The target is bL21, a protein of the large ribosomal subunit, here from Actinomycetota. The site is a patch of strands and adjoining loops that offers both hydrophobic side chains and accessible backbone.

Target sequence: MYAVIATGGKQVRVAEGQQVHVELLGLEQGASVDFTPVLVVDGDTVLATPTQLAGSKVSGRIVGSAAGPKINGFTYKRRTNQRRRYGHRQHYQVVEITSIAKG

The starting binder is a nanobody (VHH): EVQLVESGGGLVQPGGSLTLSCAASGFTVDEYRMAWYRQAPGKKRELVAGINPDLIKFYMDSVKGRFTISRDNAKNSVYLQMNSLRAEDTAVYYCARERYDEYDGSVEILSWGQGTLVTVSS

Here is the predicted structure of the unmutated complex.
């Protein structure tokens, strides 16, 4: 059984026991997180509409953090106003998927 | 202008249930992260549960499976369903409106409610 969850503007396929990267949520390690799936597939059963997905839940726990690729920013420089170029590295929280429940 | 009004607190026996409500005005609850905090006597105020605009819900470990947060956009309200209550759940519960920054993970609390007392006692 797997589900698709929407997080950070992306859709991510997840299964129980899998670790996924999610947007920073400002939560401590050990906190529980529930997502509403946009798709659940269990063998021959596919839940894809809001009515079919009602009561469905993807549960996880925050187990750590990770850094994504460095993203280069644009730094504007003028003779009188200097702003320096700097890199940005997006950080993520790591969620271990603990259960996928059908509604 | 902005108001958060909690209700639903009271005295309940261990194992009992309560539903807390947080009625909001001056903003729409689906535009902000909304959260419940609690403060027991002599302890720091701690996060209990929250809900993001995109409906991601989160809970402190000790309430997982017992508490459920929800949001009703039509009533501009947030709820906390508390089941299987224990003595250690005794606290003043506060509704909060938050801005969080997914870029650096910082959380800024913009507004607090007055609080509603929950007492779990035999």
């Amino acid at each position: 059984m797997y589900a698709v969850i929407a997080t950070g503007g992306k859709q991510v396929r997840v299964a129980e026991g899998q670790q996924v990267h999610v947007e920073l949520l400002g939560l401590e390690q050990g906190a529980s997180v529930d997502f509403t799936p946009v798709l659940v597939v269990d063998g021959d059963t596919v839940l894809a509409t809001p009515t079919q997905l009602a009561g469905s839940k993807v549960s996880g726990r925050i187990v750590g953090s990770a850094a994504g690729p460095k993203i280069n920013g644009f730094t504007y420089k003028r003779r009188t106003n200097q702003r320096r170029r700097y890199g940005h590295r997006q950080h993520y929280q790591v969620v271990e998927i603990t259960s996928i429940a059908k509604g | 202008e902005v108001q958060l009004v909690e209700s639903g607190g009271g005295l309940v026996q261990p194992g009992g249930s309560l539903t807390l409500s947080c009625a909001a005005s001056g903003f729409t609850v689906d535009e902000y992260r909304m959260a419940w905090y609690r403060q027991a006597p002599g302890k720091k105020r701690e996060l209990v549960a929250g809900i993001n605009p995109d409906l991601i819900k989160f809970y402190m470990d000790s309430v997982k499976g017992r508490f459920t947060i929800s949001r009703d956009n039509a009533k501009n309200s947030v709820y906390l369903q508390m089941n299987s209550l224990r003595a250690e759940d005794t606290a003043v519960y506060y509704c909060a409106r938050e801005r969080y920054d997914e870029y650096d993970g910082s959380v800024e609390i913009l507004s607090w409610g007055q609080g509603t007392l929950v007492t779990v006692s035999s």

Residues are numbered sequentially along each chain, not by an antibody scheme. All structures and binding effects described here are computed, and none is measured.

In the starting model, CDR2 lies along a target strand, with binder K57 and Y59 paired backbone to backbone with target D34 and S32. Binder I56 rests on target F35, F58 on L27, and framework K64 on S32. Binder D54 sits near target E23, another negative charge.

The first candidate carries R33W in CDR1, where the arginine hydrogen-bonds to the backbone of target L25. The result is a large predicted loss. The model cannot place this variant reliably, so there are no new contacts to read. The indole may fit poorly in these surroundings, but that is a guess. The starting design remains the incumbent, the best so far and the base for the next mutation.

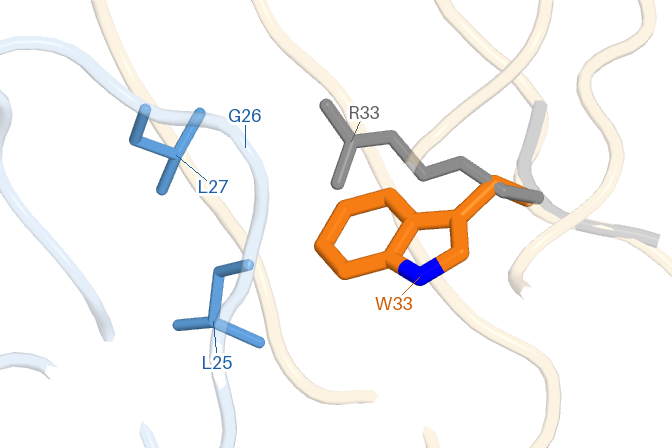
R33W laid onto the starting pose beside target L25, G26 and L27, with the old side chain gray, the new one orange and target residues blue. Only one of the repeated predictions is pictured each time, with dashes for its possible hydrogen bonds; the description keeps to bonds found in a majority of the models.

Next come F58A in CDR2 and Y103K in CDR3. F58 lies against target L27, while Y103 only grazes L24 and Q90. Predicted binding is improved, and both mutations are kept. A58 meets target L25 and K103 meets H88. Binder R33 also settles onto L25, framework L47 reaches target G26 and L27, and binder D54 is no longer close to E23. Removing the ring plausibly lets the surfaces seat more closely, though this pair does not separate the two contributions.

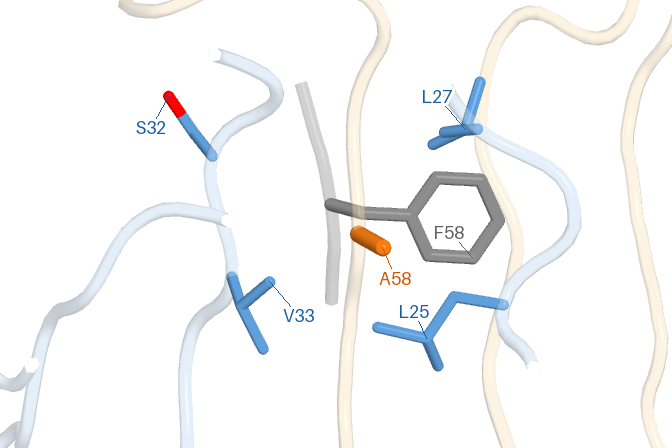
F58A with target L25, L27, S32 and V33.

N52S in CDR2 is then combined with G105L in CDR3. Both original residues make only glancing contact, N52 with target L25 and G105 with L24 and H91. Predicted binding is essentially unchanged, and the incumbent stays. L105 packs against H91, but S52 has no consistent partner and binder Y100 loses its packing on target E23, so gains and losses may cancel.

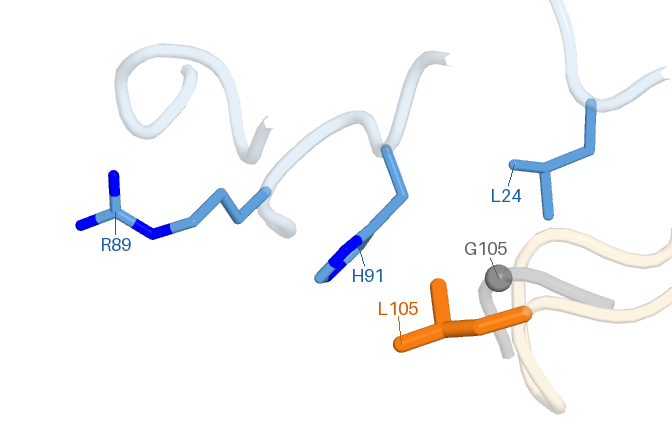
G105L near target L24, R89 and H91.

D54L replaces a CDR2 aspartate that now touches target A6 and hydrogen-bonds to the G8 backbone. The modelled interaction gets weaker, and the mutation is dropped. Leucine lies against target T7, but its side chain cannot accept a hydrogen bond, and packing alone apparently does not make up for that.

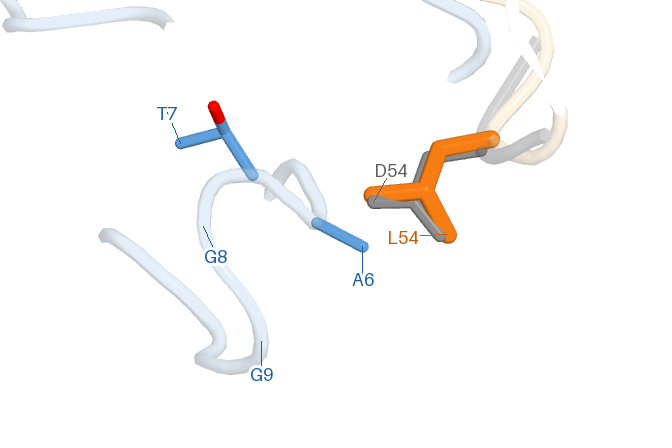
D54L beside target A6, T7, G8 and G9.

D54E changes the same aspartate, with its contacts to target A6 and G8. This gives a predicted gain, and E54 joins the incumbent. Glutamate packs against T7 and hydrogen-bonds to the backbone of both G8 and G9. The extra methylene probably carries the carboxylate far enough to engage this glycine loop more fully.

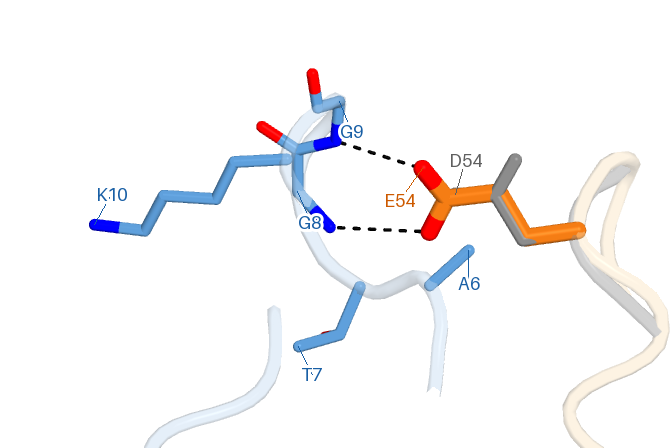
D54E and the target segment from A6 to K10.

R33W is tried on this incumbent, where the arginine both packs against target L25 and hydrogen-bonds to its backbone. Predicted binding is sharply reduced, so R33 stays. Tryptophan keeps the packing but loses the hydrogen bond and finds no other polar partner, which may account for the cost.

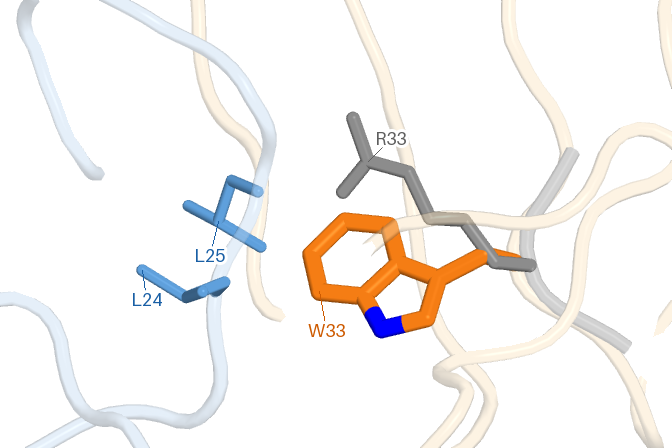
R33W next to target L24 and L25.

The next candidate pairs A58F with Y59L in CDR2. A58 touches target L25, and Y59 makes the backbone pairing with S32. A large predicted loss follows, and neither is kept. No dependable bound arrangement emerges. The restored ring could obstruct the closer seating, or leucine could disturb the paired strand, and the two possibilities cannot be told apart.

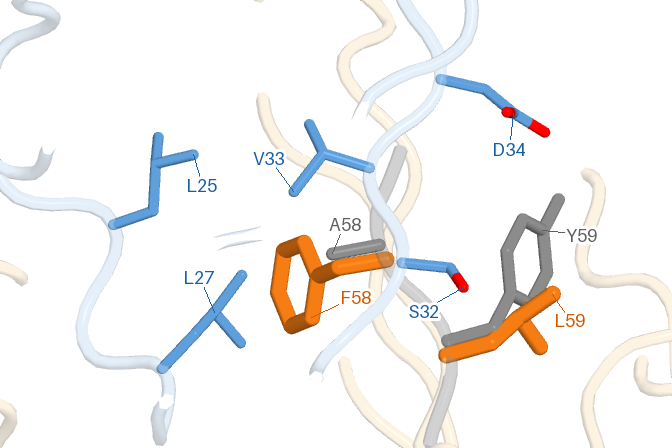
A58F and Y59L with target L25, L27, S32, V33 and D34.

L55G removes a CDR2 side chain that merely brushes target D34, F35 and T36. Predicted binding is reduced, and the incumbent keeps its leucine. Glycine retains only a faint contact with D34. Such marginal contacts hardly explain the result, though glycine may make the loop too flexible to hold its neighbours in place.

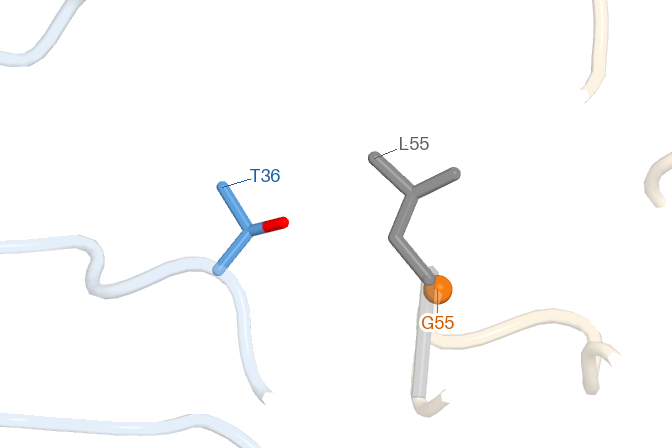
L55G beside target T36.

E54N substitutes the glutamate that rests on target T7 and bonds to the G8 and G9 backbone. The outcome is a predicted loss, so E54 is retained. Asparagine gives up the glycine loop and hydrogen-bonds to target E23 instead, while binder Y59 and D61 gain packing on target S32 and G30. A carboxylate that reaches the loop seems to be worth more than these replacements.

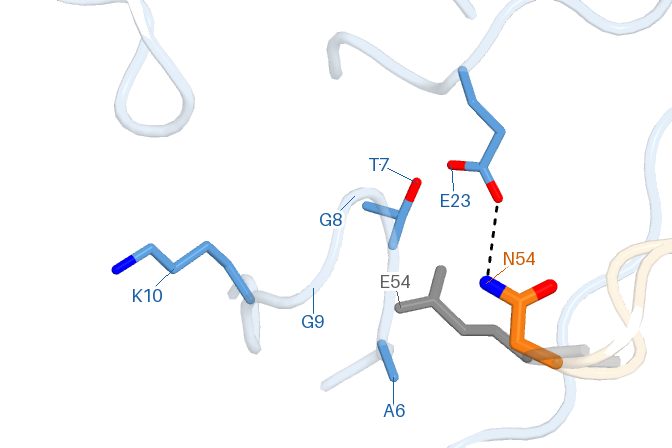
E54N with target A6 to K10 and E23.

R33L and L55D are tested together. R33 holds target L25 through packing and a hydrogen bond to its backbone, and L55 skims D34 to T36. The modelled interaction weakens, and both are discarded. L33 still touches L25, and D55 gains a hydrogen bond to T36. The missing polar contact at position 33 is a reasonable suspect, but the aspartate may share the blame.

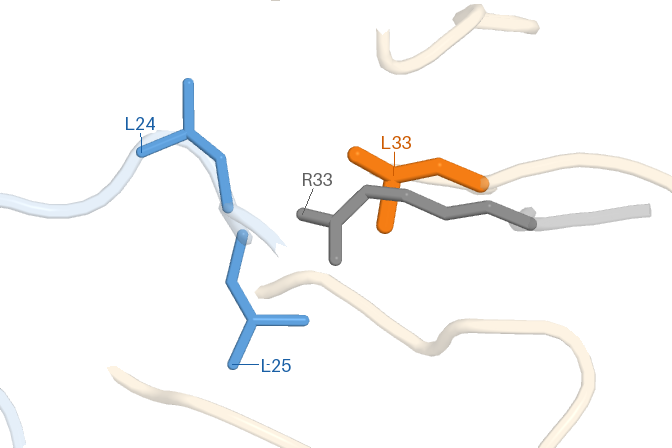
R33L next to target L24 and L25.

A58F is now paired with E102Y in CDR3. The alanine sits on target L25, and the backbone of E102 hydrogen-bonds to target H88. Predicted binding falls steeply, leaving the incumbent in place. F58 lies against L27, and Y102 only grazes E23 and L24. Binder R33 loses its packing on L25, and L47 comes away from G26 and L27. These contacts appeared when the ring was removed, which supports the idea that bulk at position 58 props the surfaces apart, without clearing E102Y.

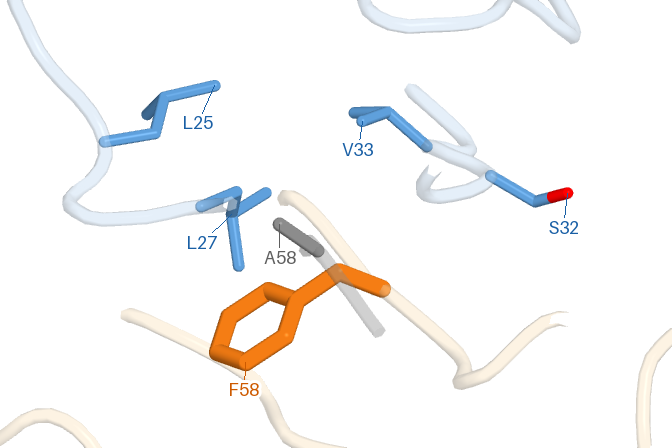
A58F among target L25, L27, S32 and V33.

K103H alters a CDR3 residue whose backbone now hydrogen-bonds to target H88. There is no appreciable change in predicted binding, and lysine stays. Histidine is left with only a light touch on H88, suggesting that this particular hydrogen bond contributes little.

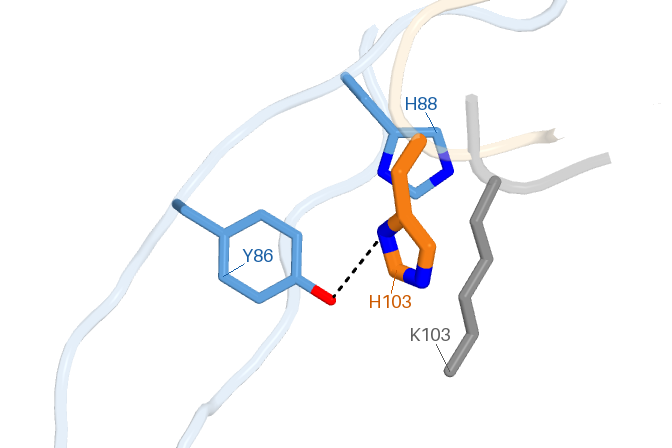
K103H near target Y86 and H88.

E102N changes the neighbouring residue, which also bonds to target H88 through its backbone. The modelled interaction is about as strong as before, and the mutation is not adopted. N102 pairs backbone to backbone with target H91, and binder L55 gains packing on T36. This part of CDR3 seems able to exchange partners at little cost or benefit.

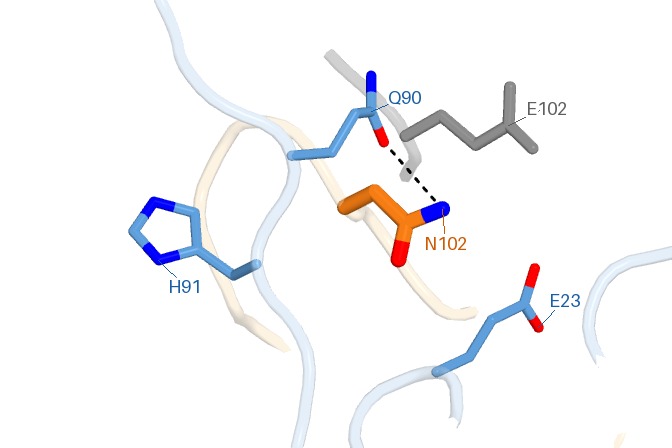
E102N with target E23, Q90 and H91.

Further along CDR3, V107I replaces a valine that only just reaches target L24. Predicted binding improves, and this candidate becomes the incumbent. Isoleucine packs against both L24 and L25. Its additional carbon likely closes a small gap over the leucines while preserving the branched shape of valine.

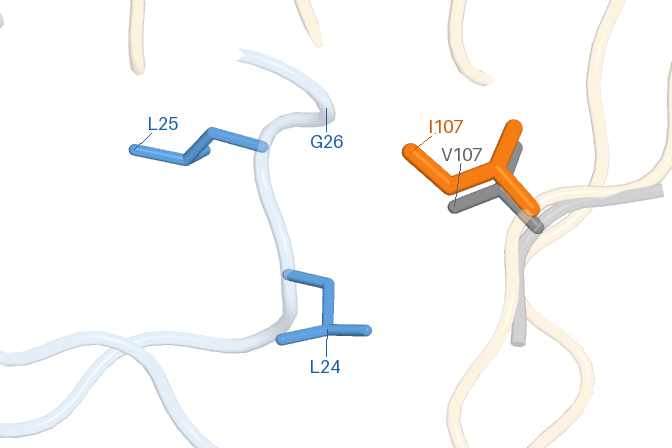
V107I beside target L24, L25 and G26.

The next candidate combines R33W with Y100R in CDR3. R33 still packs against target L25 and bonds to its backbone, while Y100 lies on E23 and L24 and bonds to the H91 backbone. The modelled interaction gets stronger, and both mutations are carried forward.

W33 now packs against target E23 and L25 and hydrogen-bonds to E23, while R100 bonds to the L24 backbone. Binder N52 also gains a hydrogen bond to E23, and D104 pairs with the H91 backbone. Against that, binder I107 loses L25, and E54 comes close to the like charge of E23. Tryptophan alone twice gives a large predicted loss, so context evidently matters. Perhaps removing the tyrosine frees E23 for the indole, while the new arginine takes over bonding to the loop backbone. Y100R is never tested alone, however, and I107 is also new since those attempts.

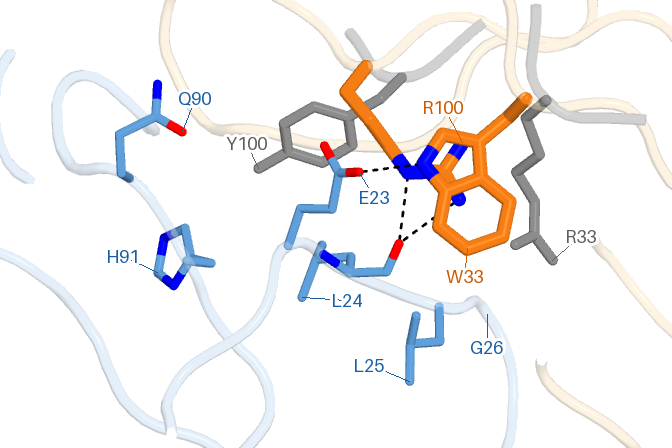
Y100R and R33W with target E23 to G26, Q90 and H91.

A58I comes next, together with D101Q in CDR3. A58 rests on target L25, and D101 is in marginal contact with Q90. The predicted loss is large, and neither mutation is kept. I58 touches L25, L27 and V33, while Q101 has no lasting contact. Binder L47 loses target G26, and R100 shifts its hydrogen bond from the L24 backbone to that of L25. The L55 backbone gains a bond to target T36, and E54 is no longer near E23. Despite those apparent benefits, the larger residue at 58 may again be disturbing the seating, although an effect of D101Q cannot be excluded.

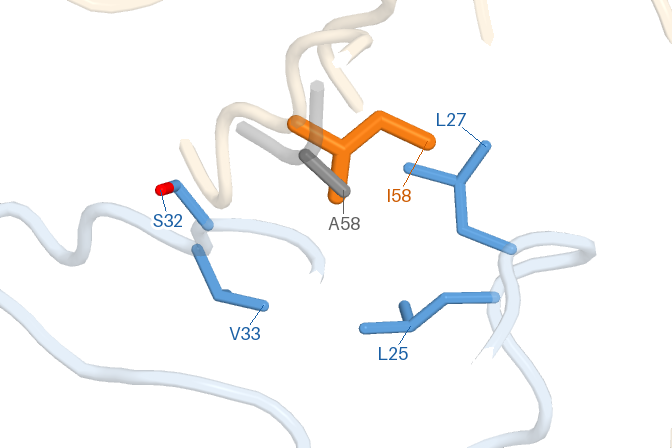
A58I among target L25, L27, S32 and V33.

I56R changes the CDR2 isoleucine that lies against target T7 and F35. Predicted binding is greatly reduced, and I56 stays. The model finds no trustworthy placement for the complex, probably because a long, charged side chain is ill suited to this largely nonpolar contact.

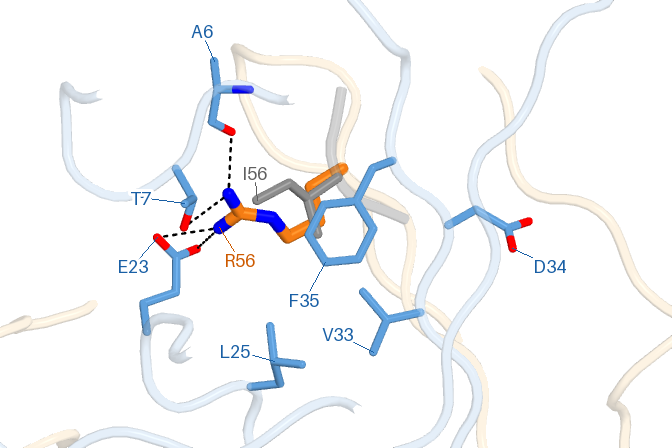
I56R with target A6, T7, E23, L25 and V33 to F35.

I56K puts lysine at the same contact with target T7 and F35. The modelled interaction becomes far weaker, and the incumbent stands. Again the binding geometry is unresolved. Lysine is slimmer than arginine, so their shared outcome suggests a cost of burying charge or of losing the compact shape of isoleucine.

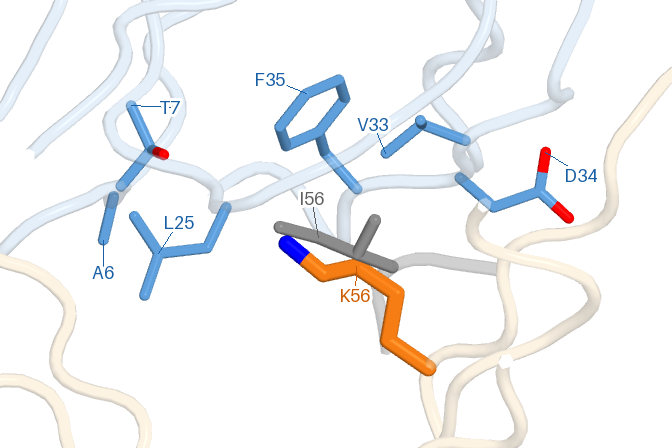
I56K with target A6, T7, L25 and V33 to F35.

The best design overall carries R33W, D54E, F58A, Y100R, Y103K and V107I. It shows a large predicted gain over the start, and its interface is modelled with confidence.

Final sequence: EVQLVESGGGLVQPGGSLTLSCAASGFTVDEYWMAWYRQAPGKKRELVAGINPELIKAYMDSVKGRFTISRDNAKNSVYLQMNSLRAEDTAVYYCARERRDEKDGSIEILSWGQGTLVTVSS

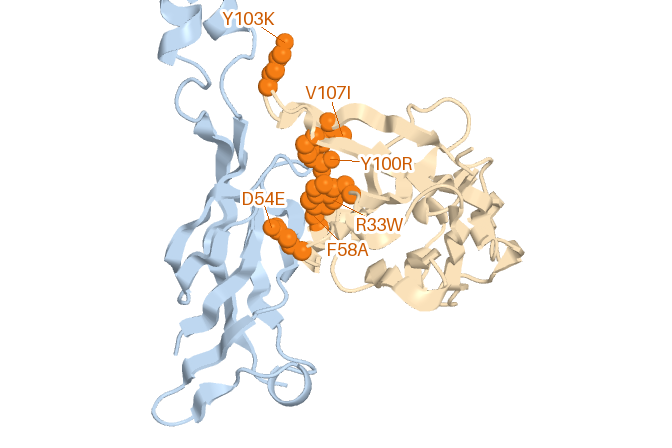
The whole final complex, with the target pale blue, the binder pale orange and side chains that differ from the start as orange spheres.

Against this target, the predictions favor a binder anchored through CDR2, with the backbone at positions 57 and 59 paired to target D34 and S32. They favor isoleucine at 56 against T7 and F35, and glutamate at 54 to reach the G8 and G9 backbone, ahead of aspartate, asparagine or leucine. Alanine at 58 accompanies the close fit that brings framework L47 onto target G26 and L27, though that position is only ever changed alongside another.

Around target E23 to L25, the models prefer packing combined with hydrogen bonds: isoleucine at binder position 107, and either arginine at 33 or, better, tryptophan at 33 together with arginine at 100. Binder positions 102, 103 and 105 appear more tolerant. The changes to avoid, on these predictions, are positive charge at 56, bulk at 58, glycine at 55, and a replacement at 33 that leaves it without a hydrogen bond to the target.